Target, the peptidoglycan L,D-endopeptidase MepK from Escherichia coli O6:H1: TLSTPRPRILTLNNLHTGESIKAEFFDGRGYIQEELAKLNHFFRDYRANKIKSIDPGLFDQLYRLQGLLGTRKPVQLISGYRSIDTNNELRARSRGVAKKSYHTKGQAMDFHIEGIALSNIRKAALSMRAGGVGYYPRSNFVHIDTGPARHW

Starting nanobody, numbered sequentially along the chain: EVQLVESGGGLVQPGGSLTLSCAASGSVSSIDYMAWYRQAPGKKRELVAGILSSGIANYADSVKGRFTISRDNAKNSVYLQMNSLRAEDTAVYYCAVELYRNLSKLHWGQGTLVTVSS

Structure prediction before any mutation:
Amino acid sequence: TLSTPRPRILTLNNLHTGESIKAEFFDGRGYIQEELAKLNHFFRDYRANKIKSIDPGLFDQLYRLQGLLGTRKPVQLISGYRSIDTNNELRARSRGVAKKSYHTKGQAMDFHIEGIALSNIRKAALSMRAGGVGYYPRSNFVHIDTGPARHW
Amino acid sequence: EVQLVESGGGLVQPGGSLTLSCAASGSVSSIDYMAWYRQAPGKKRELVAGILSSGIANYADSVKGRFTISRDNAKNSVYLQMNSLRAEDTAVYYCAVELYRNLSKLHWGQGTLVTVSS
């Protein structure tokens, strides 16, 4: 018997805006555009208050990752979309910010999950082979994106 | 290494104005993003306004048109001009900064209380 597609729900807190969201972005048959729009706003560049459509594949990666980790704890979002201006400003002062970051394409996020070791988040993300995975233990986050599978 | 000291809070009548100030000291060369947050009793801390070193500013929808954020980079200070104050603006207001060395962490001041009441 084939598995029936399931609804996909994300629960997140935004550490910089103080906002929280619970979004059922996939109903078992397709993406729910209103829920994606709520997530796009939640993932916005909070520094410049700019919104970009986020690749729904990023939300699918995160959902799958939580399944691998066996957790329903809210994801603590640190960074989602970064406008070109914000990204350039961060690059001027930080060696860890790429010129053509997937954050500027609405294809990346930086996050952690309280109570889950960061190394375990990294390991689970790597096992998916679904995109880029970055490990930033000093800053307490993992980066995932919908670009080519690679890690750092 | 960065210390933030807020000032300017107090009691004000609805429709009134206040200016909040926050001065940063210590390792200030790493500061880029400066912001004001607020926390009302029983609510989560929320972003009110933020400003990049370039001068690009953003505002929460609830305060647009009433509040203005500005900064003086020479004094490492950020200001929040609050006009047309309402009872729902009552909160402890916190100054916050991001340092380039750790973009995932905000550094906070101790807060200054703003009370809007007749």

All structures and outcomes here are computed predictions, not measurements.

## Variant 1

Problem: Is there any predicted binding penalty from E98F/S104P?

Solution: Yes, a penalty. These swaps in the binder's CDR3 loop replace an acid with an aromatic ring and a serine with a rigid proline. Neither this variant nor the starting design docks convincingly, so contacts cannot explain the loss. The start remains the reference, the best design so far, on which each new variant is built.

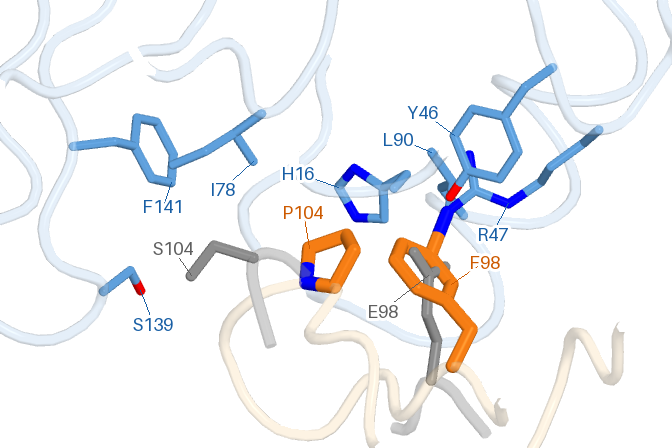
E98F/S104P near target His16, Tyr46, Arg47 and Phe141, with old side chains gray, new ones orange and target residues blue. In every panel, a dashed line is a polar contact in that particular model; the text goes by what most predictions agree on, which may be fewer bonds.

## Variant 2

Problem: Is the Y33D/E98Q variant predicted to be a poorer binder than the reference?

Solution: Yes, a poorer binder. CDR1 trades an aromatic ring for an acid, while CDR3 loses a negative charge. The binder's placement is still uncertain, which leaves the cause open.

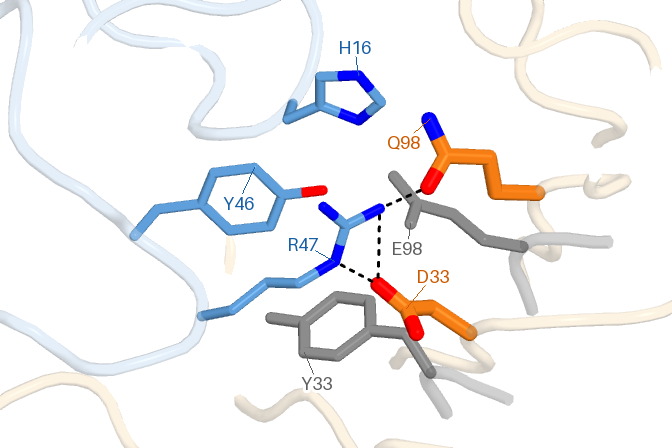
Y33D/E98Q with target His16, Tyr46 and Arg47.

## Variant 3

Problem: Can you tell whether S54E/E98W affects binding to MepK?

Solution: It seems to: predicted binding weakens. CDR2 gains an acid, and CDR3 exchanges one for a bulky indole. Again there is no dependable arrangement to interpret, and the starting design stays.

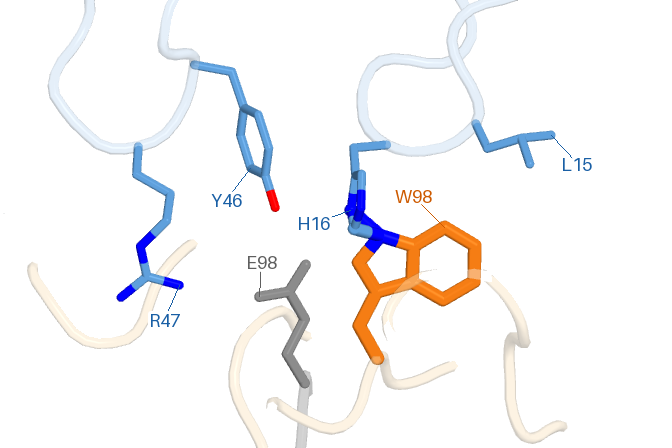
E98W with target Leu15, His16, Tyr46 and Arg47.

## Variant 4

Problem: Does Y100S carry a binding penalty?

Solution: None; the prediction is a bonus. The binder now settles into a defined position, with its CDR3 residue Ser100 just brushing target Arg93 and Ser94. Since serine contributes so little contact, the gain may come from removing a large ring that fits poorly here. This variant becomes the reference.

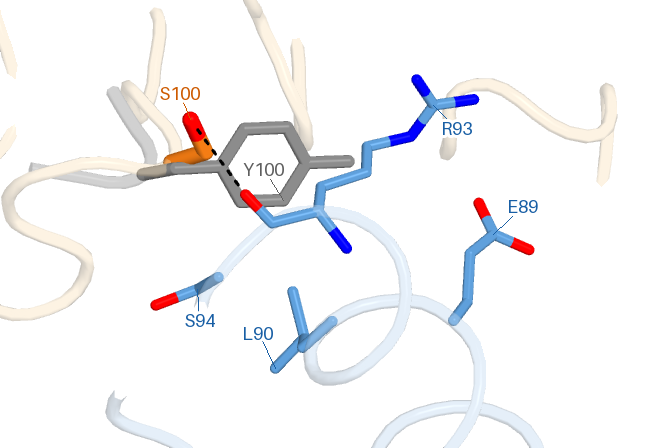
Y100S with target Glu89, Leu90, Arg93 and Ser94.

## Variant 5

Problem: Does S30W/S54K/S100E make a poorer binder than the reference?

Solution: No, an equivalent one in the model. Trp30 in CDR1 rests against target Arg93, while binder Asp32 and Ser53 lose their salt bridge and hydrogen bond, respectively, to that arginine. In CDR2, Lys54 keeps the backbone hydrogen bond to target Glu89 but replaces serine's side-chain bond with packing. Binder Glu100 stays marginal. Gains and losses may cancel, and the reference is unchanged.

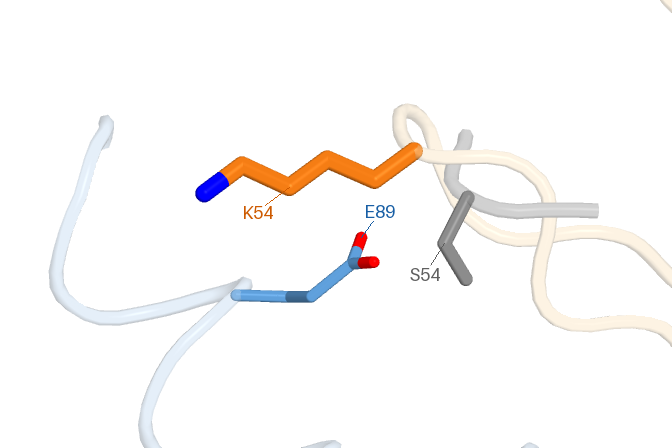
S54K with target Glu89.

## Variant 6

Problem: Does S104Y/K105S affect how the nanobody binds?

Solution: It seems to: predicted binding improves slightly. In CDR3, Ser104 meets only target Ile78, whereas Tyr104 also reaches Phe141, and an aromatic ring plausibly suits this hydrophobic pair. Binder Ser105 grazes target His16, where the lysine has no lasting contact. The swaps are not tested apart, and both enter the reference.

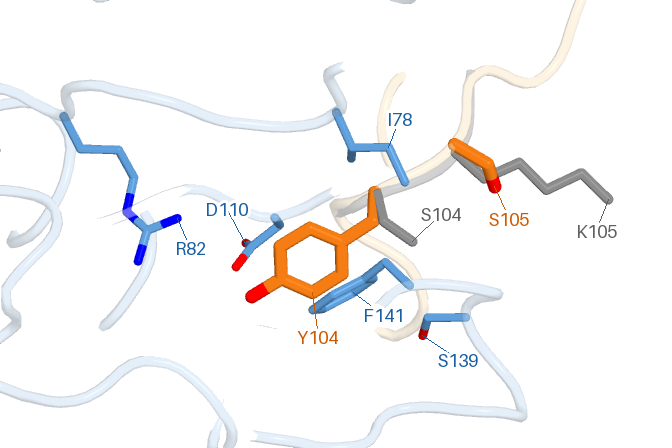
S104Y/K105S with target Ile78, Ser139 and Phe141.

## Variant 7

Problem: Is any binding penalty expected from Y33A/E98R?

Solution: Yes, a large one. In the reference, binder Tyr33 lies against target Tyr46 and Arg47, while binder Glu98 hydrogen-bonds to His16 and Tyr46 and forms a salt bridge with Arg47. The variant has no reliable placement at all. Removing the ring and setting a positive charge beside the target's arginine could each contribute. Neither swap is kept.

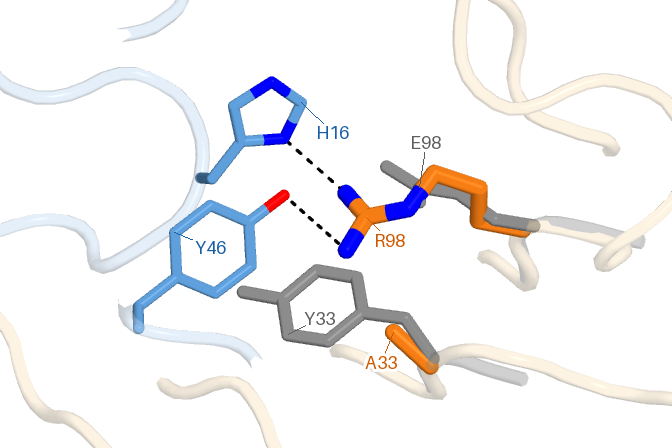
Y33A/E98R with target His16 and Tyr46, the old binder laid onto the new pose.

## Variant 8

Problem: Is the Y33W/L103I variant a poorer binder of MepK than the reference?

Solution: No, it is predicted to be a far better binder. The partners stay the same: Trp33 in CDR1 sits against target Tyr46 and Arg47, and Ile103 in CDR3 against target Leu90. The gain may therefore reflect closer fit, since tryptophan offers a broader face than tyrosine and isoleucine branches nearer the backbone than leucine. Both swaps are carried forward.

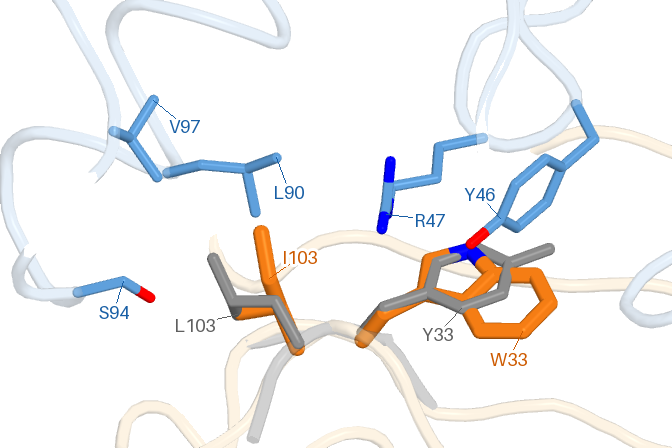
Y33W/L103I with target Tyr46, Arg47 and Leu90.

## Variant 9

Problem: Can you tell whether E98I/S100Q changes binding?

Solution: It seems to: modelled binding weakens sharply. Binder Ile98 only skims target His16, Tyr46 and Arg47, without glutamate's hydrogen bonds and salt bridge. Binder Gln100 keeps the backbone bond to target Ser94 and adds a hydrogen bond to Arg93, and binder Asp32 gains a salt bridge to target Arg47. The lost glutamate network probably outweighs these additions. The reference stands.

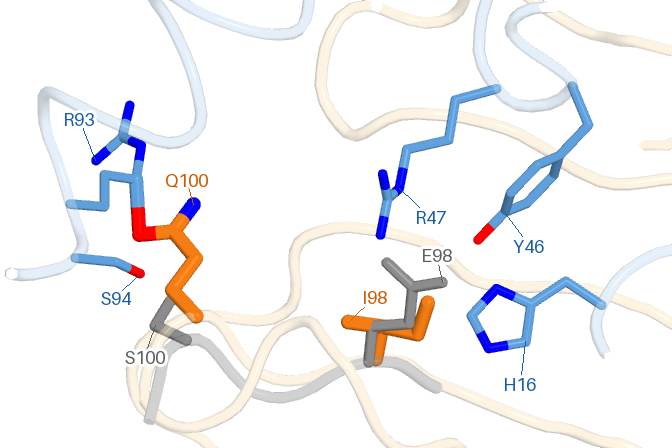
E98I/S100Q with target His16, Tyr46, Arg47, Arg93 and Ser94.

## Variant 10

Problem: Any binding penalty from L52R?

Solution: Yes, a predicted penalty. Leu52 in CDR2 nestles against target Arg47 and Glu89. Arginine keeps the Glu89 contact and hydrogen-bonds to target Thr86, but it leaves Arg47, and neighboring binder Ser53 loses its bonds to Glu89. A nearby acid does not guarantee room for a long positive side chain, and this spot appears to prefer compact nonpolar packing. Leucine stays.

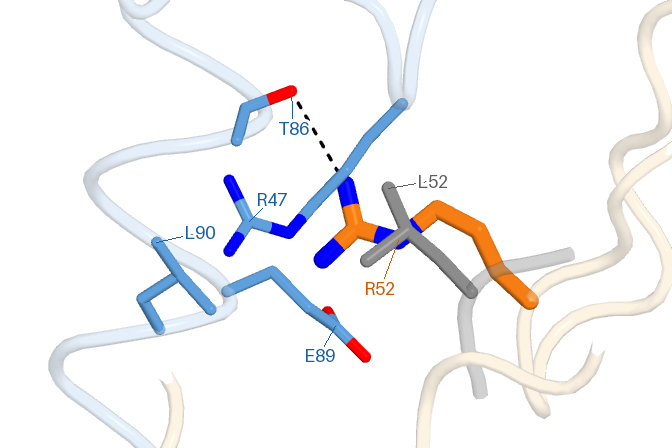
L52R with target Arg47, Thr86, Glu89 and Leu90.

## Variant 11

Problem: Is L52Y/I103Q expected to bind more poorly than the reference?

Solution: Yes, much more poorly. The reference sets binder Leu52 against target Arg47 and Glu89, and binder Ile103 against Leu90, but the variant cannot be placed with confidence. Tyrosine may crowd the first site, or polar glutamine may be a poor partner for leucine at the second. Both are dropped.

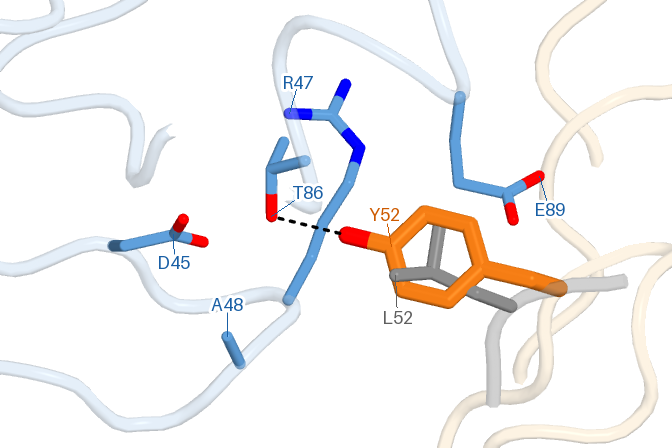
L52Y with target Asp45, Arg47, Thr86 and Glu89.

## Variant 12

Problem: Does S53K/S100Q affect predicted binding?

Solution: It doesn't appear to. Lys53 in CDR2 gives up serine's side-chain hydrogen bonds to target Glu89 and Arg93, but keeps the backbone bond to Glu89 and lies along Arg93. Binder Gln100 preserves serine's packing against Arg93 and backbone bond to target Ser94. Backbone bonds can survive a change of side chain, which may explain the tolerance. The reference is retained.

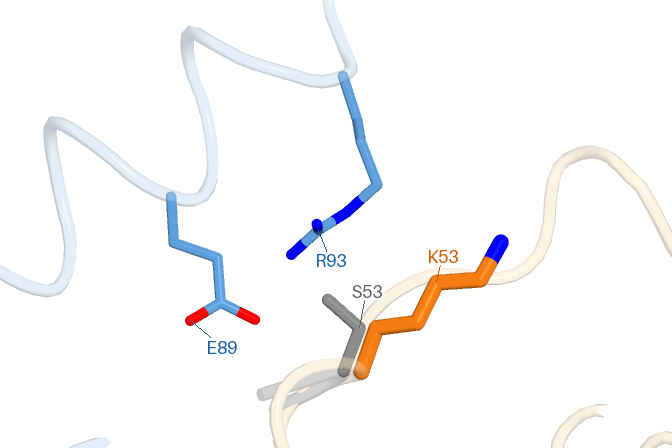
S53K with target Glu89 and Arg93.

## Variant 13

Problem: Does S30E/S100V bring a binding penalty?

Solution: Yes, the model gives a penalty. Binder Ser30 hydrogen-bonds to target Arg93 in the current reference, whereas Glu30 finds no stable partner despite its complementary charge. Binder Val100 contacts target Arg93 and Ser94, with its backbone bond shifted from Ser94 to Arg95. Binder Leu52 also slips off target Arg47. Either swap could be responsible, and neither is adopted.

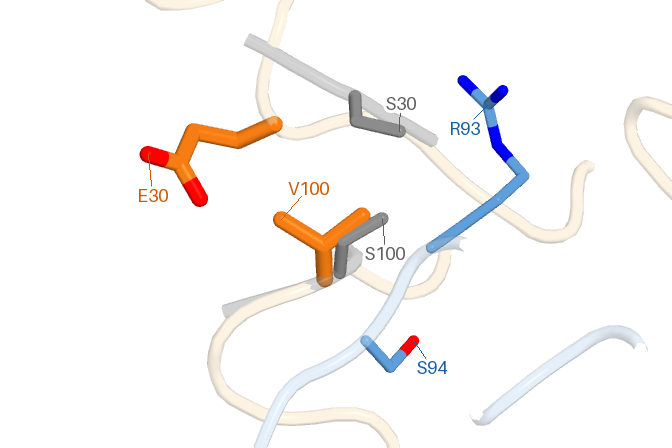
S30E/S100V with target Arg93 and Ser94.

## Variant 14

Problem: Is the D32Y/N58I/S100T variant a poorer binder than the reference?

Solution: Yes, far poorer by prediction. In CDR1, Asp32 touches target Leu90 and Arg93 and bonds to Ser94; Tyr32 keeps Leu90 but turns toward Arg47 and Glu89. In CDR2, Ile58 still meets target Asn49 but cannot make asparagine's hydrogen bond to the Tyr46 backbone. Framework contacts with target Thr17 and Ser20 also vanish. Binder Thr100 preserves serine's contacts, so the other two swaps are likelier causes. All three are discarded.

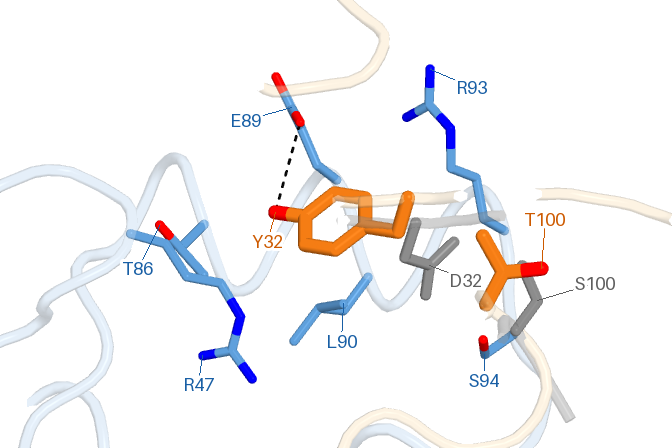
D32Y/S100T with target Arg47, Glu89, Leu90, Arg93 and Ser94.

## Variant 15

Problem: Can you tell whether N58A/E98M affects binding?

Solution: It seems to: computed binding weakens greatly, and no trustworthy docking remains. Alanine cannot supply binder Asn58's bond to the target Tyr46 backbone, and methionine lacks the carboxylate with which binder Glu98 engages His16, Tyr46 and Arg47. Losing both sets of polar contacts plausibly unseats the nanobody. The reference holds.

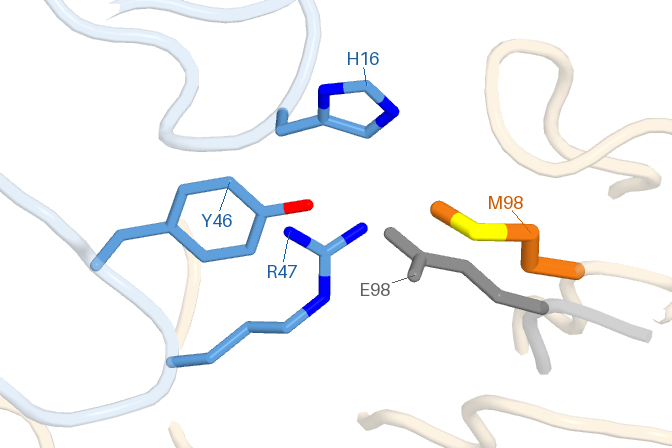
E98M with target His16, Tyr46 and Arg47.

## Variant 16

Problem: Is there any binding penalty from W33Y?

Solution: Yes, a penalty is predicted. Binder Tyr33 still contacts target Tyr46 and Arg47, but framework Leu47 loses its hold on target Thr17, and binder Ser53 loses its backbone bond to Glu89. Because binder Ile103 stays in place, this reversal isolates a benefit of tryptophan, whose larger ring may seat the surrounding interface better. Trp33 is kept.

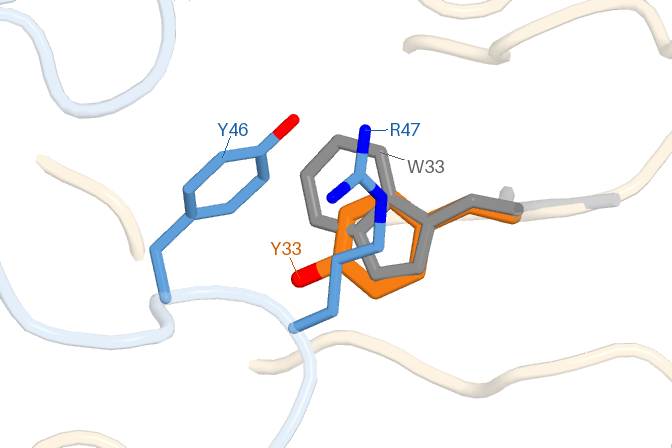
W33Y with target Tyr46 and Arg47.

## Variant 17

Problem: Does N58G/S100Y/I103P give a poorer binder than the reference?

Solution: Yes, a poorer one in the prediction. Binder Gly58 loses the bond to the target Tyr46 backbone. Binder Tyr100 stays against Arg93 but no longer bonds to Ser94, and binder Pro103 trades contact with Leu90 for a backbone bond to target Arg47. Each swap removes something, so the cause cannot be pinned on one, and none goes forward.

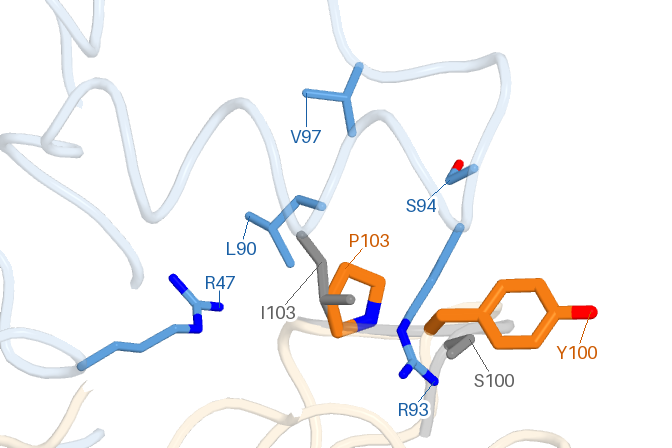
S100Y/I103P with target Arg47, Leu90, Arg93 and Ser94.

## Variant 18

Problem: Does D32I/S53R/A57T alter how the nanobody binds MepK?

Solution: It seems to: predicted binding improves. Binder Ile32 loses aspartate's bond to target Ser94 but stays against Leu90 and Arg93, where a nonpolar side chain may fit better. Binder Arg53 keeps the backbone bond to Glu89 and trades serine's side-chain bonds for packing along Arg93, despite their like charges.

Also in CDR2, Thr57 lightly touches target Arg47 and now Ala48, and Ile56 reaches target Asp85. Binder Glu98 loses its His16 bond, and binder Tyr104 its Ile78 contact. This mixed picture does not clearly explain the gain. All three swaps join the reference.

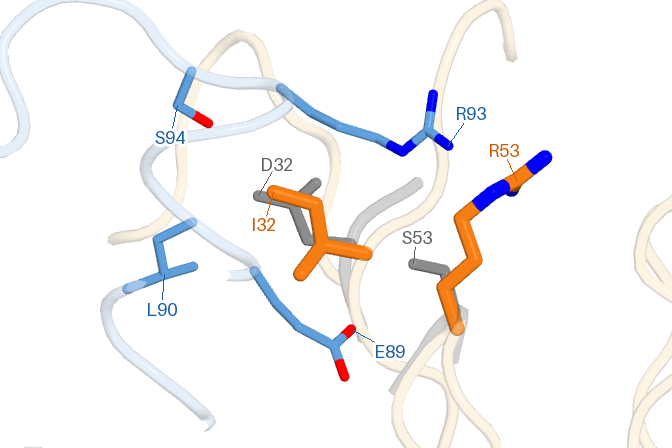
D32I/S53R with target Glu89, Leu90, Arg93 and Ser94.

## Variant 19

Problem: Any predicted binding penalty from S30H/N58E?

Solution: Yes, a heavy one. Binder His30 rests on and hydrogen-bonds to target Arg93, which Ser30 now only grazes. Binder Glu58 bonds to target Asn49 in place of the Tyr46 backbone, and framework contacts with target His16 and Thr17 thin out. Unlike asparagine, charged glutamate has no side-chain hydrogen-bond donor, which may contribute to the loss. Neither swap is retained.

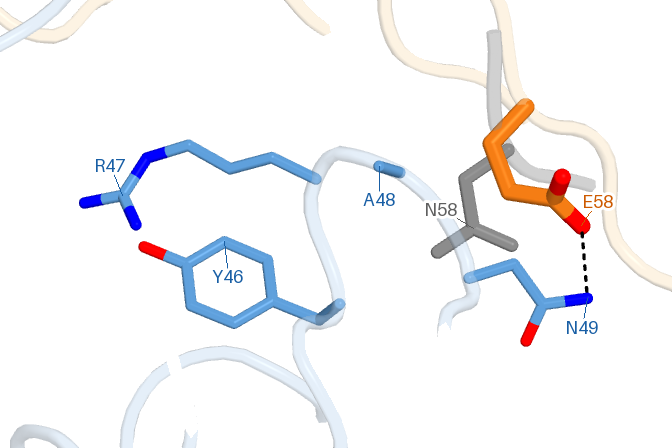
N58E with target Tyr46, Arg47, Ala48 and Asn49.

## What MepK wants from a binder

The best design is variant 18, predicted to bind far better than the start. It carries D32I/Y33W/S53R/A57T/Y100S/L103I/S104Y/K105S.

Final sequence: EVQLVESGGGLVQPGGSLTLSCAASGSVSSIIWMAWYRQAPGKKRELVAGILRSGITNYADSVKGRFTISRDNAKNSVYLQMNSLRAEDTAVYYCAVELSRNIYSLHWGQGTLVTVSS

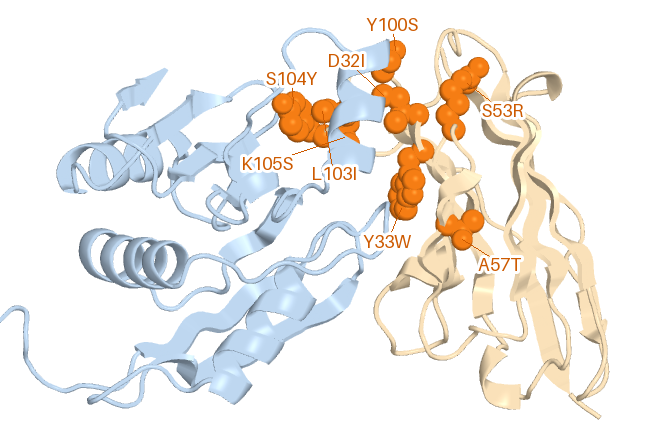
The final complex, with MepK pale blue, the nanobody pale orange and side chains that differ from the start as orange spheres.

Around target Tyr46 and Arg47, the predictions favor a broad aromatic ring at binder position 33 and a compact nonpolar side chain at 52. Single swaps support both Trp33 and Leu52. The predictions also favor the acid of binder Glu98, paired with Arg47, and the amide of binder Asn58, bonded to the Tyr46 backbone. Every variant replacing either fares worse, though always alongside other swaps.

Along the target helix bearing Glu89, Leu90 and Arg93, the favored binder offers nonpolar Ile32 and Ile103, backbone hydrogen bonds from positions 53 and 54, and a small Ser100. Of these, only serine's advantage over tyrosine at 100 is shown in isolation. Binder Tyr104 adds aromatic contact with target Phe141, while framework Tyr37, Leu47 and Lys44 engage target His16, Thr17 and Ser20.

The predictions argue against replacing binder Glu98 or Asn58, shrinking Trp33, enlarging Leu52 or restoring tyrosine at 100. They also give no reason to add a charge merely because the target has an opposite one nearby.